User: The target is a MerR family transcriptional regulator from Ideonella.

Target sequence: MSRHITTFEAWLSLDEFCRVGALSPDWVRSRLSTGLLQAVAGEAAECFDAAMLQRACRMAALERDFDAVPELAALVADLETEISRLRARLQHLGWEDASETDAQ

Starting antibody Fv, numbered sequentially along each chain: VH: QVQLVQSGAEVKETGESLNISCKVSGNSSTDYLISWVRQMPGNGLEWMGRIALDGSNTNYRPSFQGHVTISADKSTSTAYLQWRSLKASDTAMYYCARHQGYRVDGKVYSGTLYIWGQGTMVTVSS VL: EIVMTQSPLTLPVTPGAPASISCRSSQSLQFGENVYLLDWYLQKPGQSPQLLIYLADFRASGVPDRFSGSGSGTDFTLKISRVEAEDVGVYYCMQRLKPTDFGQGTRLEIK

In silico complex, binder last:
Amino acid sequence: MSRHITTFEAWLSLDEFCRVGALSPDWVRSRLSTGLLQAVAGEAAECFDAAMLQRACRMAALERDFDAVPELAALVADLETEISRLRARLQHLGWEDASETDAQ
Amino acid sequence: QVQLVQSGAEVKETGESLNISCKVSGNSSTDYLISWVRQMPGNGLEWMGRIALDGSNTNYRPSFQGHVTISADKSTSTAYLQWRSLKASDTAMYYCARHQGYRVDGKVYSGTLYIWGQGTMVTVSS
Amino acid sequence: EIVMTQSPLTLPVTPGAPASISCRSSQSLQFGENVYLLDWYLQKPGQSPQLLIYLADFRASGVPDRFSGSGSGTDFTLKISRVEAEDVGVYYCMQRLKPTDFGQGTRLEIK
């Protein structure tokens, strides 16, 4: 939920999403129908934010490279995103000494 | 086939009000955004603002906010650009353009400007 | 508001020669990994603008393959491999990350 209704956020259309992600429209529609991908909220919206683009590309790669079933690909993509989020938070909390030690 | 048809050229004096229109015609969804773009004589394109046809999600370039009013009428598929008091510096070509994209509840969609109106020349004499 | 700066502002080109137009933004136009919300438009004399390139490097429908776009972050380029007489006009880059800003335009001329 946006705290600032006047705040602008950019999105991609379905065509742009598919072209940038090298995703087939049928694949994307299939994952939308099962809820494994989500468009930005709206009645006619087939628009996608950057997070969903990253997730979709990761899912497609996992399905292609590991023959993962779609539900597993989605779970792995979500876990990887959470790991990245947690690592970024740890770095923000000032693990500079650990970083210098690791670099040496 | 979607077209944007703008109202005719206007010759006005400073201080007068003006309302120019941009009507969407052809087979199209009513869920899209219309931008207004100004082109002063001999100059480049300036984005002025945009609106969804249901009147929601109005967004202005700061320099135009308060100087013009952008509005829409969903029932007629028409967007409007309005001045309460014209200035000589308002002399320009005004284009409407439709964003490629869809309405999104409470948020603004930004797509390409893939369909443009023919332009409305506004001339303001002092 | 993102300042969009084009160079050159006027570009005289011999027919058949290549042309290159630069566009620089005051902020990164990155949307996602390797995705940039930068489009190119052409306004031919006496006409409304028309879309040429979207997302930095995708050609719009019907645009000849002699047109190509490239770039990342804040630096973008539009190239025409062999300029034809019909390519005359003013080229604008446009950012659509926060809401929308055009560059000042590059006038392509045949000399």
């Amino acid at each position: 939920m946006s705290r600032h209704i006047t705040t602008f956020e950019a999105w991609l259309s379905l065509d742009e999403f598919c072209r940038v992600g090298a995703l087939s429209p049928d694949w994307v529609r299939s994952r939308l129908s099962t809820g494994l991908l989500q468009a930005v909220a709206g009645e006619a919206a087939e628009c996608f934010d950057a997070a969903m683009l990253q997730r979709a590309c990761r899912m497609a790669a996992l399905e292609r490279d590991f023959d993962a079933v779609p539900e597993l690909a989605a779970l792995v993509a979500d876990l990887e995103t959470e790991i990245s989020r947690l690592r970024a938070r740890l770095q923000h909390l000032g693990w500079e000494d650990a970083s210098e030690t690791d670099a040496q | 086939q979607v077209q944007l048809v703008q109202s005719g050229a206007e010759v006005k004096e400073t201080g007068e009000s003006l309302n120019i229109s941009c009507k969407v015609s052809g087979n199209s969804s009513t869920d899209y955004l219309i931008s207004w773009v100004r082109q002063m004589p001999g100059n480049g394109l300036e984005w002025m603002g945009r609106i969804a046809l249901d009147g929601s999600n109005t967004n202005y370039r700061p320099s135009f906010q308060g100087h013009v009013t952008i509005s829409a009428d969903k029932s007629t598929s028409t967007a409007y650009l309005q001045w309460r008091s014209l200035k000589a510096s308002d002399t320009a070509m005004y284009y409407c353009a439709r964003h490629q994209g869809y309405r999104v509840d409470g948020k603004v969609y930004s797509g390409t400007l893939y369909i443009w109106g023919q332009g409305t020349m506004v001339t303001v004499s002092s | 508001e993102i300042v969009m700066t084009q160079s050159p502002l006027t570009l005289p080109v011999t027919p058949g020669a290549p042309a290159s137009i630069s566009c620089r933004s005051s902020q990164s136009l990155q949307f996602g990994e390797n995705v940039y919300l930068l489009d190119w438009y052409l306004q031919k004399p006496g006409q409304s603008p028309q879309l040429l390139i979207y997302l930095a490097d995708f050609r719009a429908s019907g645009v000849p393959d002699r047109f190509s776009g490239s770039g990342s972050g804040t630096d973008f380029t539009l190239k025409i491999s062999r300029v034809e007489a019909e390519d005359v006009g003013v080229y604008y880059c446009m950012q659509r990350l926060k809401p929308t800003d055009f560059g000042q335009g590059t006038r392509l001329e045949i000399k």

Expert: Every structure and effect described here is predicted by computation, not measured.

User: Heavy Gly106 grazes target Ile5, while light Phe31 packs against target Ala10, Trp11, Leu12, Asp49 and Ala50. How do heavy glycine 106 to arginine and light phenylalanine 31 to leucine affect complex formation?

Expert: It is predicted to be strongly disfavoured, with no reliable pose. Leucine may underfill the ring's site, or arginine may crowd the loop.

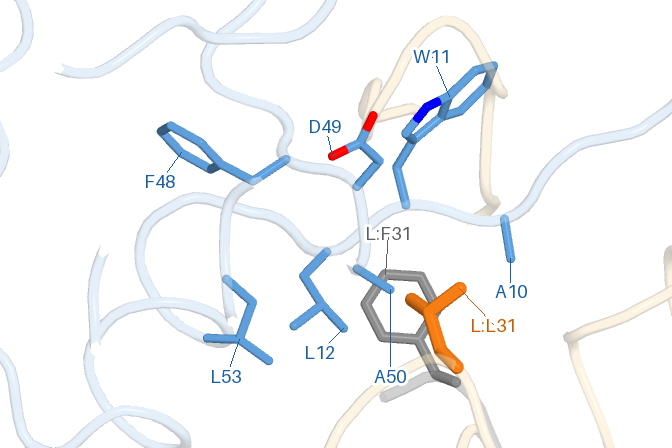
Light phenylalanine 31 to leucine, overlaid on the parent's pose near target Ala10, Trp11 and Leu12, with the old side chain gray, the new orange and the target blue. Here and below, any dashes link polar atoms that lie close in one sampled model; a bond that most other predictions lack is treated as absent in the text.

User: Heavy Tyr109 rests on target Trp11, and light Thr100 has no stable contact. After heavy tyrosine 109 to threonine and light threonine 100 to proline, does binding go down?

Expert: No, predicted binding goes up, and this variant becomes the parent sequence. Heavy Thr109 still meets Trp11, now joined by heavy Val104, while light Pro100 makes no lasting contact. Heavy Gly106 and Val108 gain backbone hydrogen bonds with target Thr7, suggesting that CDR-H3 settles closer.

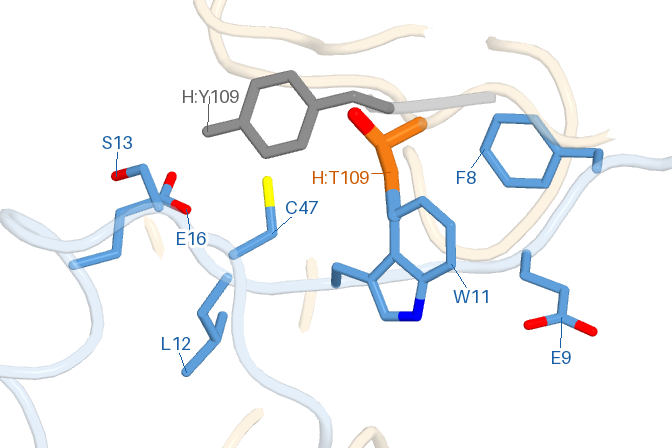
Heavy tyrosine 109 to threonine, near target Glu9 and Trp11.

User: Heavy Gly106 bonds to target Thr7's backbone, and heavy Val108 to those of Thr7 and Glu9. What happens with heavy glycine 106 to alanine and valine 108 to threonine?

Expert: Predicted binding stays about level, so the parent sequence stands. Those bonds disappear, as does heavy Lys107's salt bridge with target Glu9. Heavy Thr108 instead packs on Glu9 and Trp11, perhaps compensating.

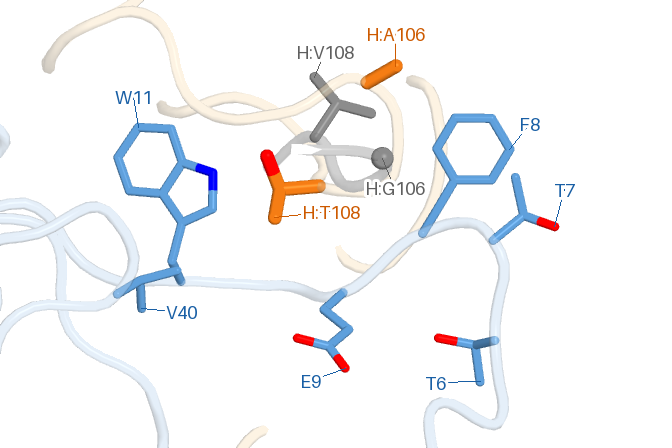
Heavy valine 108 to threonine and glycine 106 to alanine, near target Thr7, Glu9 and Trp11.

User: Neither heavy Thr58 nor heavy Arg103 steadily touches the target in the parent sequence. Predict the outcome of heavy threonine 58 to isoleucine and arginine 103 to tyrosine.

Expert: Complex formation is predicted to be favoured, and both substitutions carry forward. Neither new residue makes a stable contact, so the contacts leave the gain unexplained.

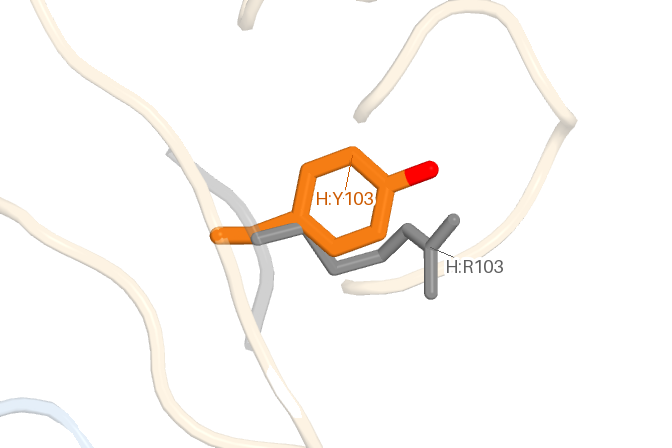
Heavy arginine 103 to tyrosine, with no target residue close enough to draw.

User: Heavy Arg50 and Ser110 both lie against target Phe8. Does binding fall after heavy arginine 50 to tyrosine and serine 110 to arginine?

Expert: Yes, predicted binding falls sharply, and no dependable pose emerges. A ring at 50 or a long, charged side chain at 110 may crowd Phe8.

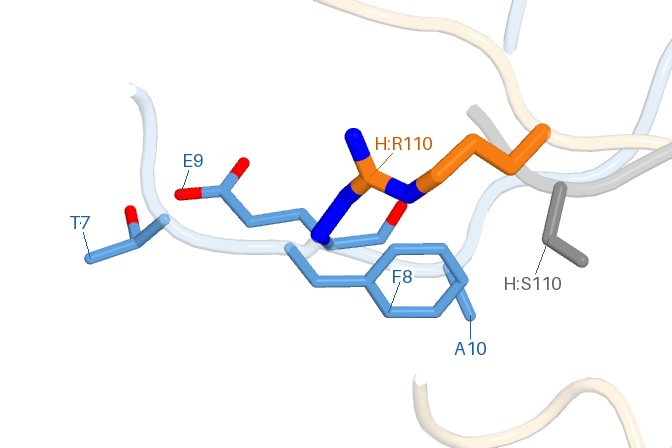
Heavy serine 110 to arginine, near target Phe8 and Ala10.

User: Heavy Val104 packs on target Trp11 and Ala41, and light Phe31 on the patch around Ala10 and Ala50. What happens with heavy valine 104 to phenylalanine and light phenylalanine 31 to isoleucine?

Expert: Binding is expected to deteriorate greatly, with no convincing pose. Both variants replacing light Phe31 fare badly, suggesting its flat ring matters, although extra bulk at heavy 104 could also be responsible.

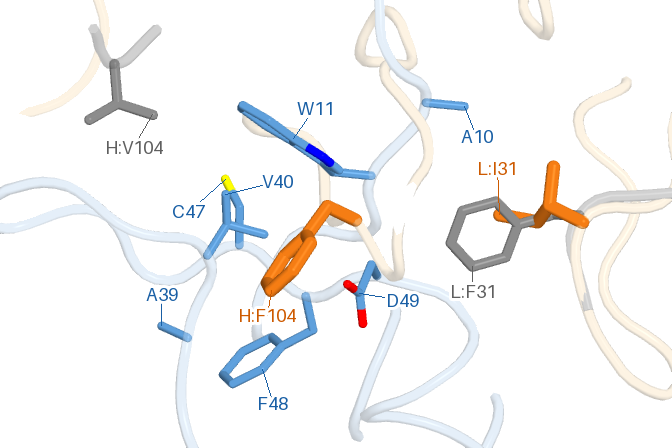
Light phenylalanine 31 to isoleucine and heavy valine 104 to phenylalanine, overlaid on the parent's pose near target Ala10, Trp11 and Val40.

User: Heavy Tyr102 leans on target Cys47, and light Gly32 brushes target Ala50. Predict the outcome of heavy tyrosine 102 to glutamate and light glycine 32 to serine.

Expert: Complex formation is predicted to be disfavoured. Light Ser32 packs on Ala50, but heavy Glu102 only skims target Trp11, Ala45 and Cys47, and heavy Gly106 and Val108 lose their backbone bonds. A carboxylate probably suits this largely nonpolar patch poorly.

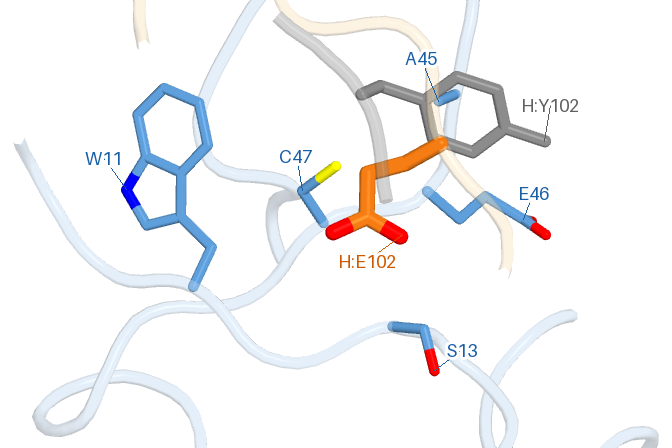
Heavy tyrosine 102 to glutamate, near target Trp11, Ala45 and Cys47.

User: Heavy Val104 sits against target Trp11 and Ala41, and light Leu55 against target Leu12 and Glu16. Does binding drop after heavy valine 104 to isoleucine and light leucine 55 to tryptophan?

Expert: Yes, predicted binding drops steeply, and the pose changes. Heavy Ile104 only grazes target Thr6, while light Trp55 meets Glu16 and Val20. Either larger side chain may overfill its original site.

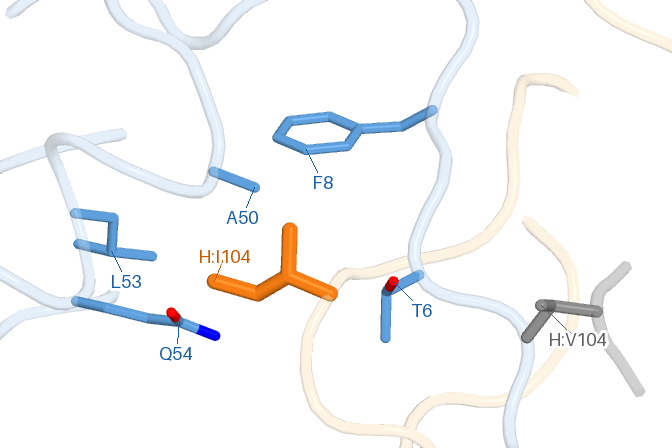
Heavy valine 104 to isoleucine, with the parent overlaid on the new pose near target Thr6 and Phe8.

User: Heavy Lys107 packs on target Glu9 and Trp11 and forms a salt bridge with Glu9. Light Leu37 brushes target Ala10 and Leu12. What happens with heavy lysine 107 to phenylalanine and light leucine 37 to tryptophan?

Expert: Predicted binding deteriorates severely, leaving no trustworthy pose. Phenylalanine cannot pair with Glu9's charge, and tryptophan may be too bulky. Since the earlier variant with heavy Ala106 loses that bridge yet stays level, charge alone is an unlikely explanation.

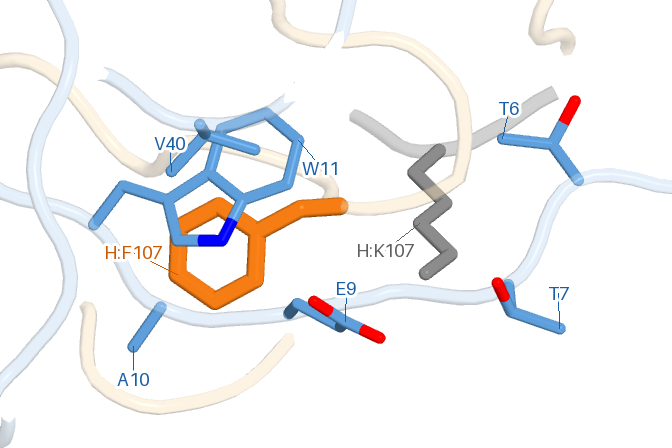
Heavy lysine 107 to phenylalanine, overlaid on the parent's pose near target Glu9 and Trp11.

User: Heavy Tyr102 touches target Cys47, and heavy Gly106 bonds to target Thr7's backbone. Predict the outcome of heavy tyrosine 102 to aspartate and glycine 106 to isoleucine.

Expert: Complex formation is predicted to be heavily disfavoured. Heavy Asp102 scarcely reaches Cys47, and heavy Ile106 packs on target Ala41 instead of bonding to Thr7. An acid again seems unsuitable at 102, and branched isoleucine may restrict a turn that glycine allows.

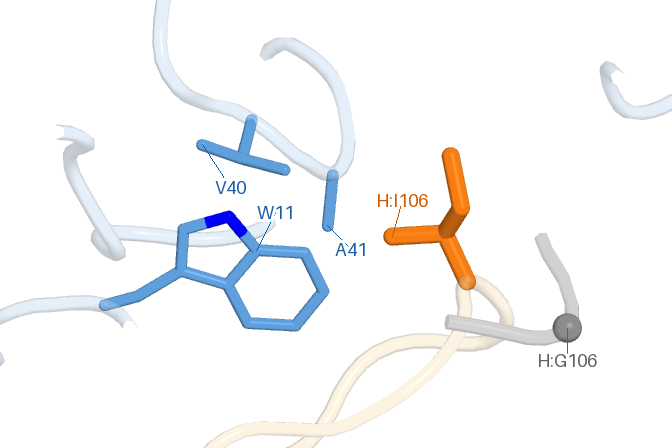
Heavy glycine 106 to isoleucine, with the parent overlaid on the new pose near target Trp11, Val40 and Ala41.

User: Heavy Leu33 has no stable contact, while light Pro99 packs on target Phe8. Does binding go down after heavy leucine 33 to tyrosine and light proline 99 to glycine?

Expert: No, predicted binding rises, giving a new parent sequence. Heavy Tyr33 makes no steady contact, and light Gly99 only brushes Phe8. Heavy Arg50 and Ser110 leave Phe8, and light Tyr54 leaves target Glu16. Meanwhile, heavy Tyr102 gains packing on target Trp11, and light Leu37 on Ala10. The loops may reseat more favourably around Trp11.

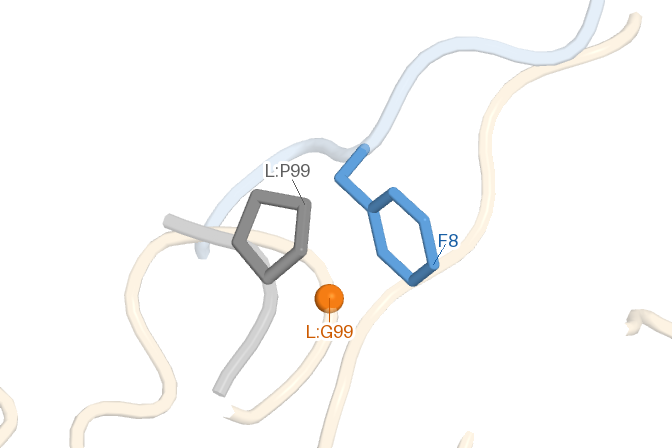
Light proline 99 to glycine, beside target Phe8.

User: Light Gln30 has no lasting contact, and light Tyr54, in the framework, grazes target Arg19. What happens with light glutamine 30 to leucine and tyrosine 54 to aspartate?

Expert: Binding is expected to improve, and both substitutions enter the parent sequence. Light Leu30 makes no stable contact, but light Asp54 forms a salt bridge with Arg19, plausibly outweighing repulsion from nearby target Glu16. Heavy Tyr102 now meets target Ser13, light Glu33 hydrogen-bonds to target Gln54, and light Val35 packs on target Val20, although light Leu37 loses its packing on Ala10.

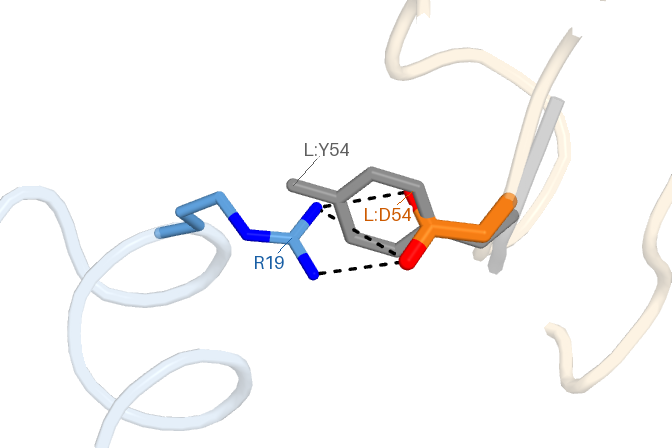
Light tyrosine 54 to aspartate, beside target Arg19.

User: Heavy Gly106 bonds to target Thr7's backbone, and light Phe58 packs on target Arg19 and Val20. Predict the outcome of heavy glycine 106 to histidine and light phenylalanine 58 to tyrosine.

Expert: Complex formation is predicted to be disfavoured. Heavy His106 keeps the bond, while light Tyr58 keeps the packing and adds a hydrogen bond to Arg19's backbone. These contacts do not account for the decline.

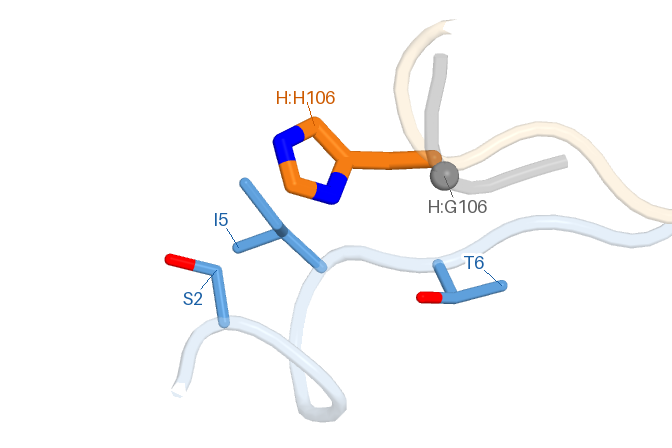
Heavy glycine 106 to histidine, near target Ser2, Ile5 and Thr6.

User: Heavy Asn57 has no steady contact, and light Asp54 pairs with target Arg19 near Glu16. Does binding fall after heavy asparagine 57 to valine and light aspartate 54 to tyrosine?

Expert: Yes, predicted binding falls. Light Tyr54 offers Arg19 only a hydrogen bond, and heavy Gln100 and Tyr102 lose target Ser13. Heavy Val57 brushes target Arg3 and Thr6, while heavy Ser56 and Ile58 gain backbone bonds with Arg3. These apparently cannot replace the salt bridge, though neither substitution is tested alone.

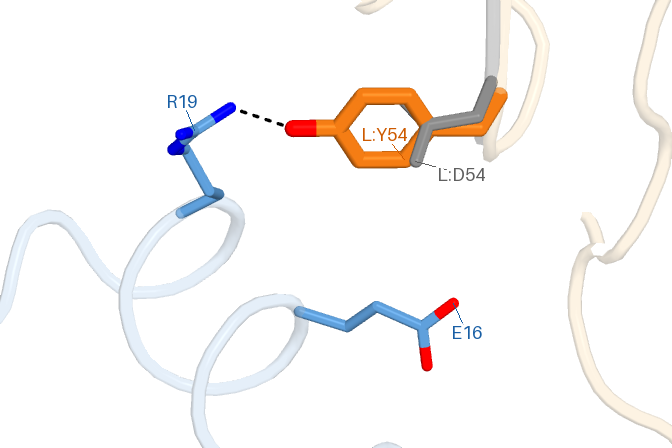
Light aspartate 54 to tyrosine, near target Glu16 and Arg19.

User: Which design is best overall, and what does this target want?

Expert: The parent sequence carrying heavy Tyr33, Ile58, Tyr103 and Thr109 with light Leu30, Asp54, Gly99 and Pro100 is best. It is predicted to bind far better than the start, with a confidently modelled interface.

Its sequence: VH: QVQLVQSGAEVKETGESLNISCKVSGNSSTDYYISWVRQMPGNGLEWMGRIALDGSNINYRPSFQGHVTISADKSTSTAYLQWRSLKASDTAMYYCARHQGYYVDGKVTSGTLYIWGQGTMVTVSS VL: EIVMTQSPLTLPVTPGAPASISCRSSQSLLFGENVYLLDWYLQKPGQSPQLLIDLADFRASGVPDRFSGSGSGTDFTLKISRVEAEDVGVYYCMQRLKGPDFGQGTRLEIK

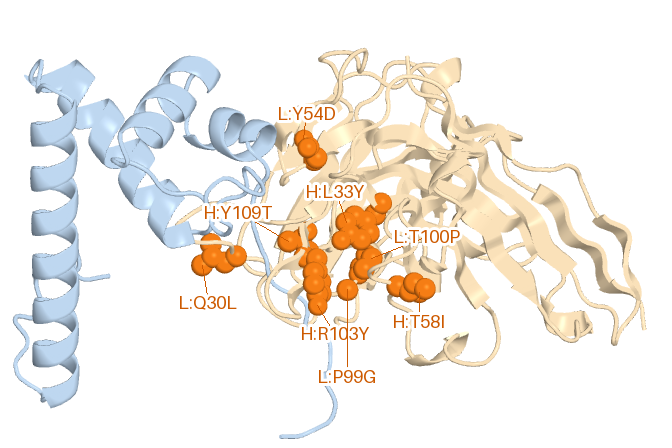
The final complex, with the target pale blue, the binder pale orange and side chains that differ from the start as orange spheres.

Substitutions come in pairs, so individual preferences are inferences. The predictions favour surrounding target Trp11 with aromatic rings at light 31 and heavy 102, compact valine and threonine at heavy 104 and 109, and lysine at heavy 107. Heavy Gly106 and Val108 supply backbone pairing along target Thr7 and Glu9, while heavy Gln100 and light Glu33 hydrogen-bond to target Ser13 and Gln54.

On the target's helix, the predictions favour complementary charges, with light Arg96 facing Glu16 and light Asp54 facing Arg19, supported by nonpolar packing from light Val35, Leu55 and Phe58. They argue against replacing the light 31 ring, placing acids at heavy 102, or adding much bulk at heavy 104, 106 and 110 or light 37 and 55.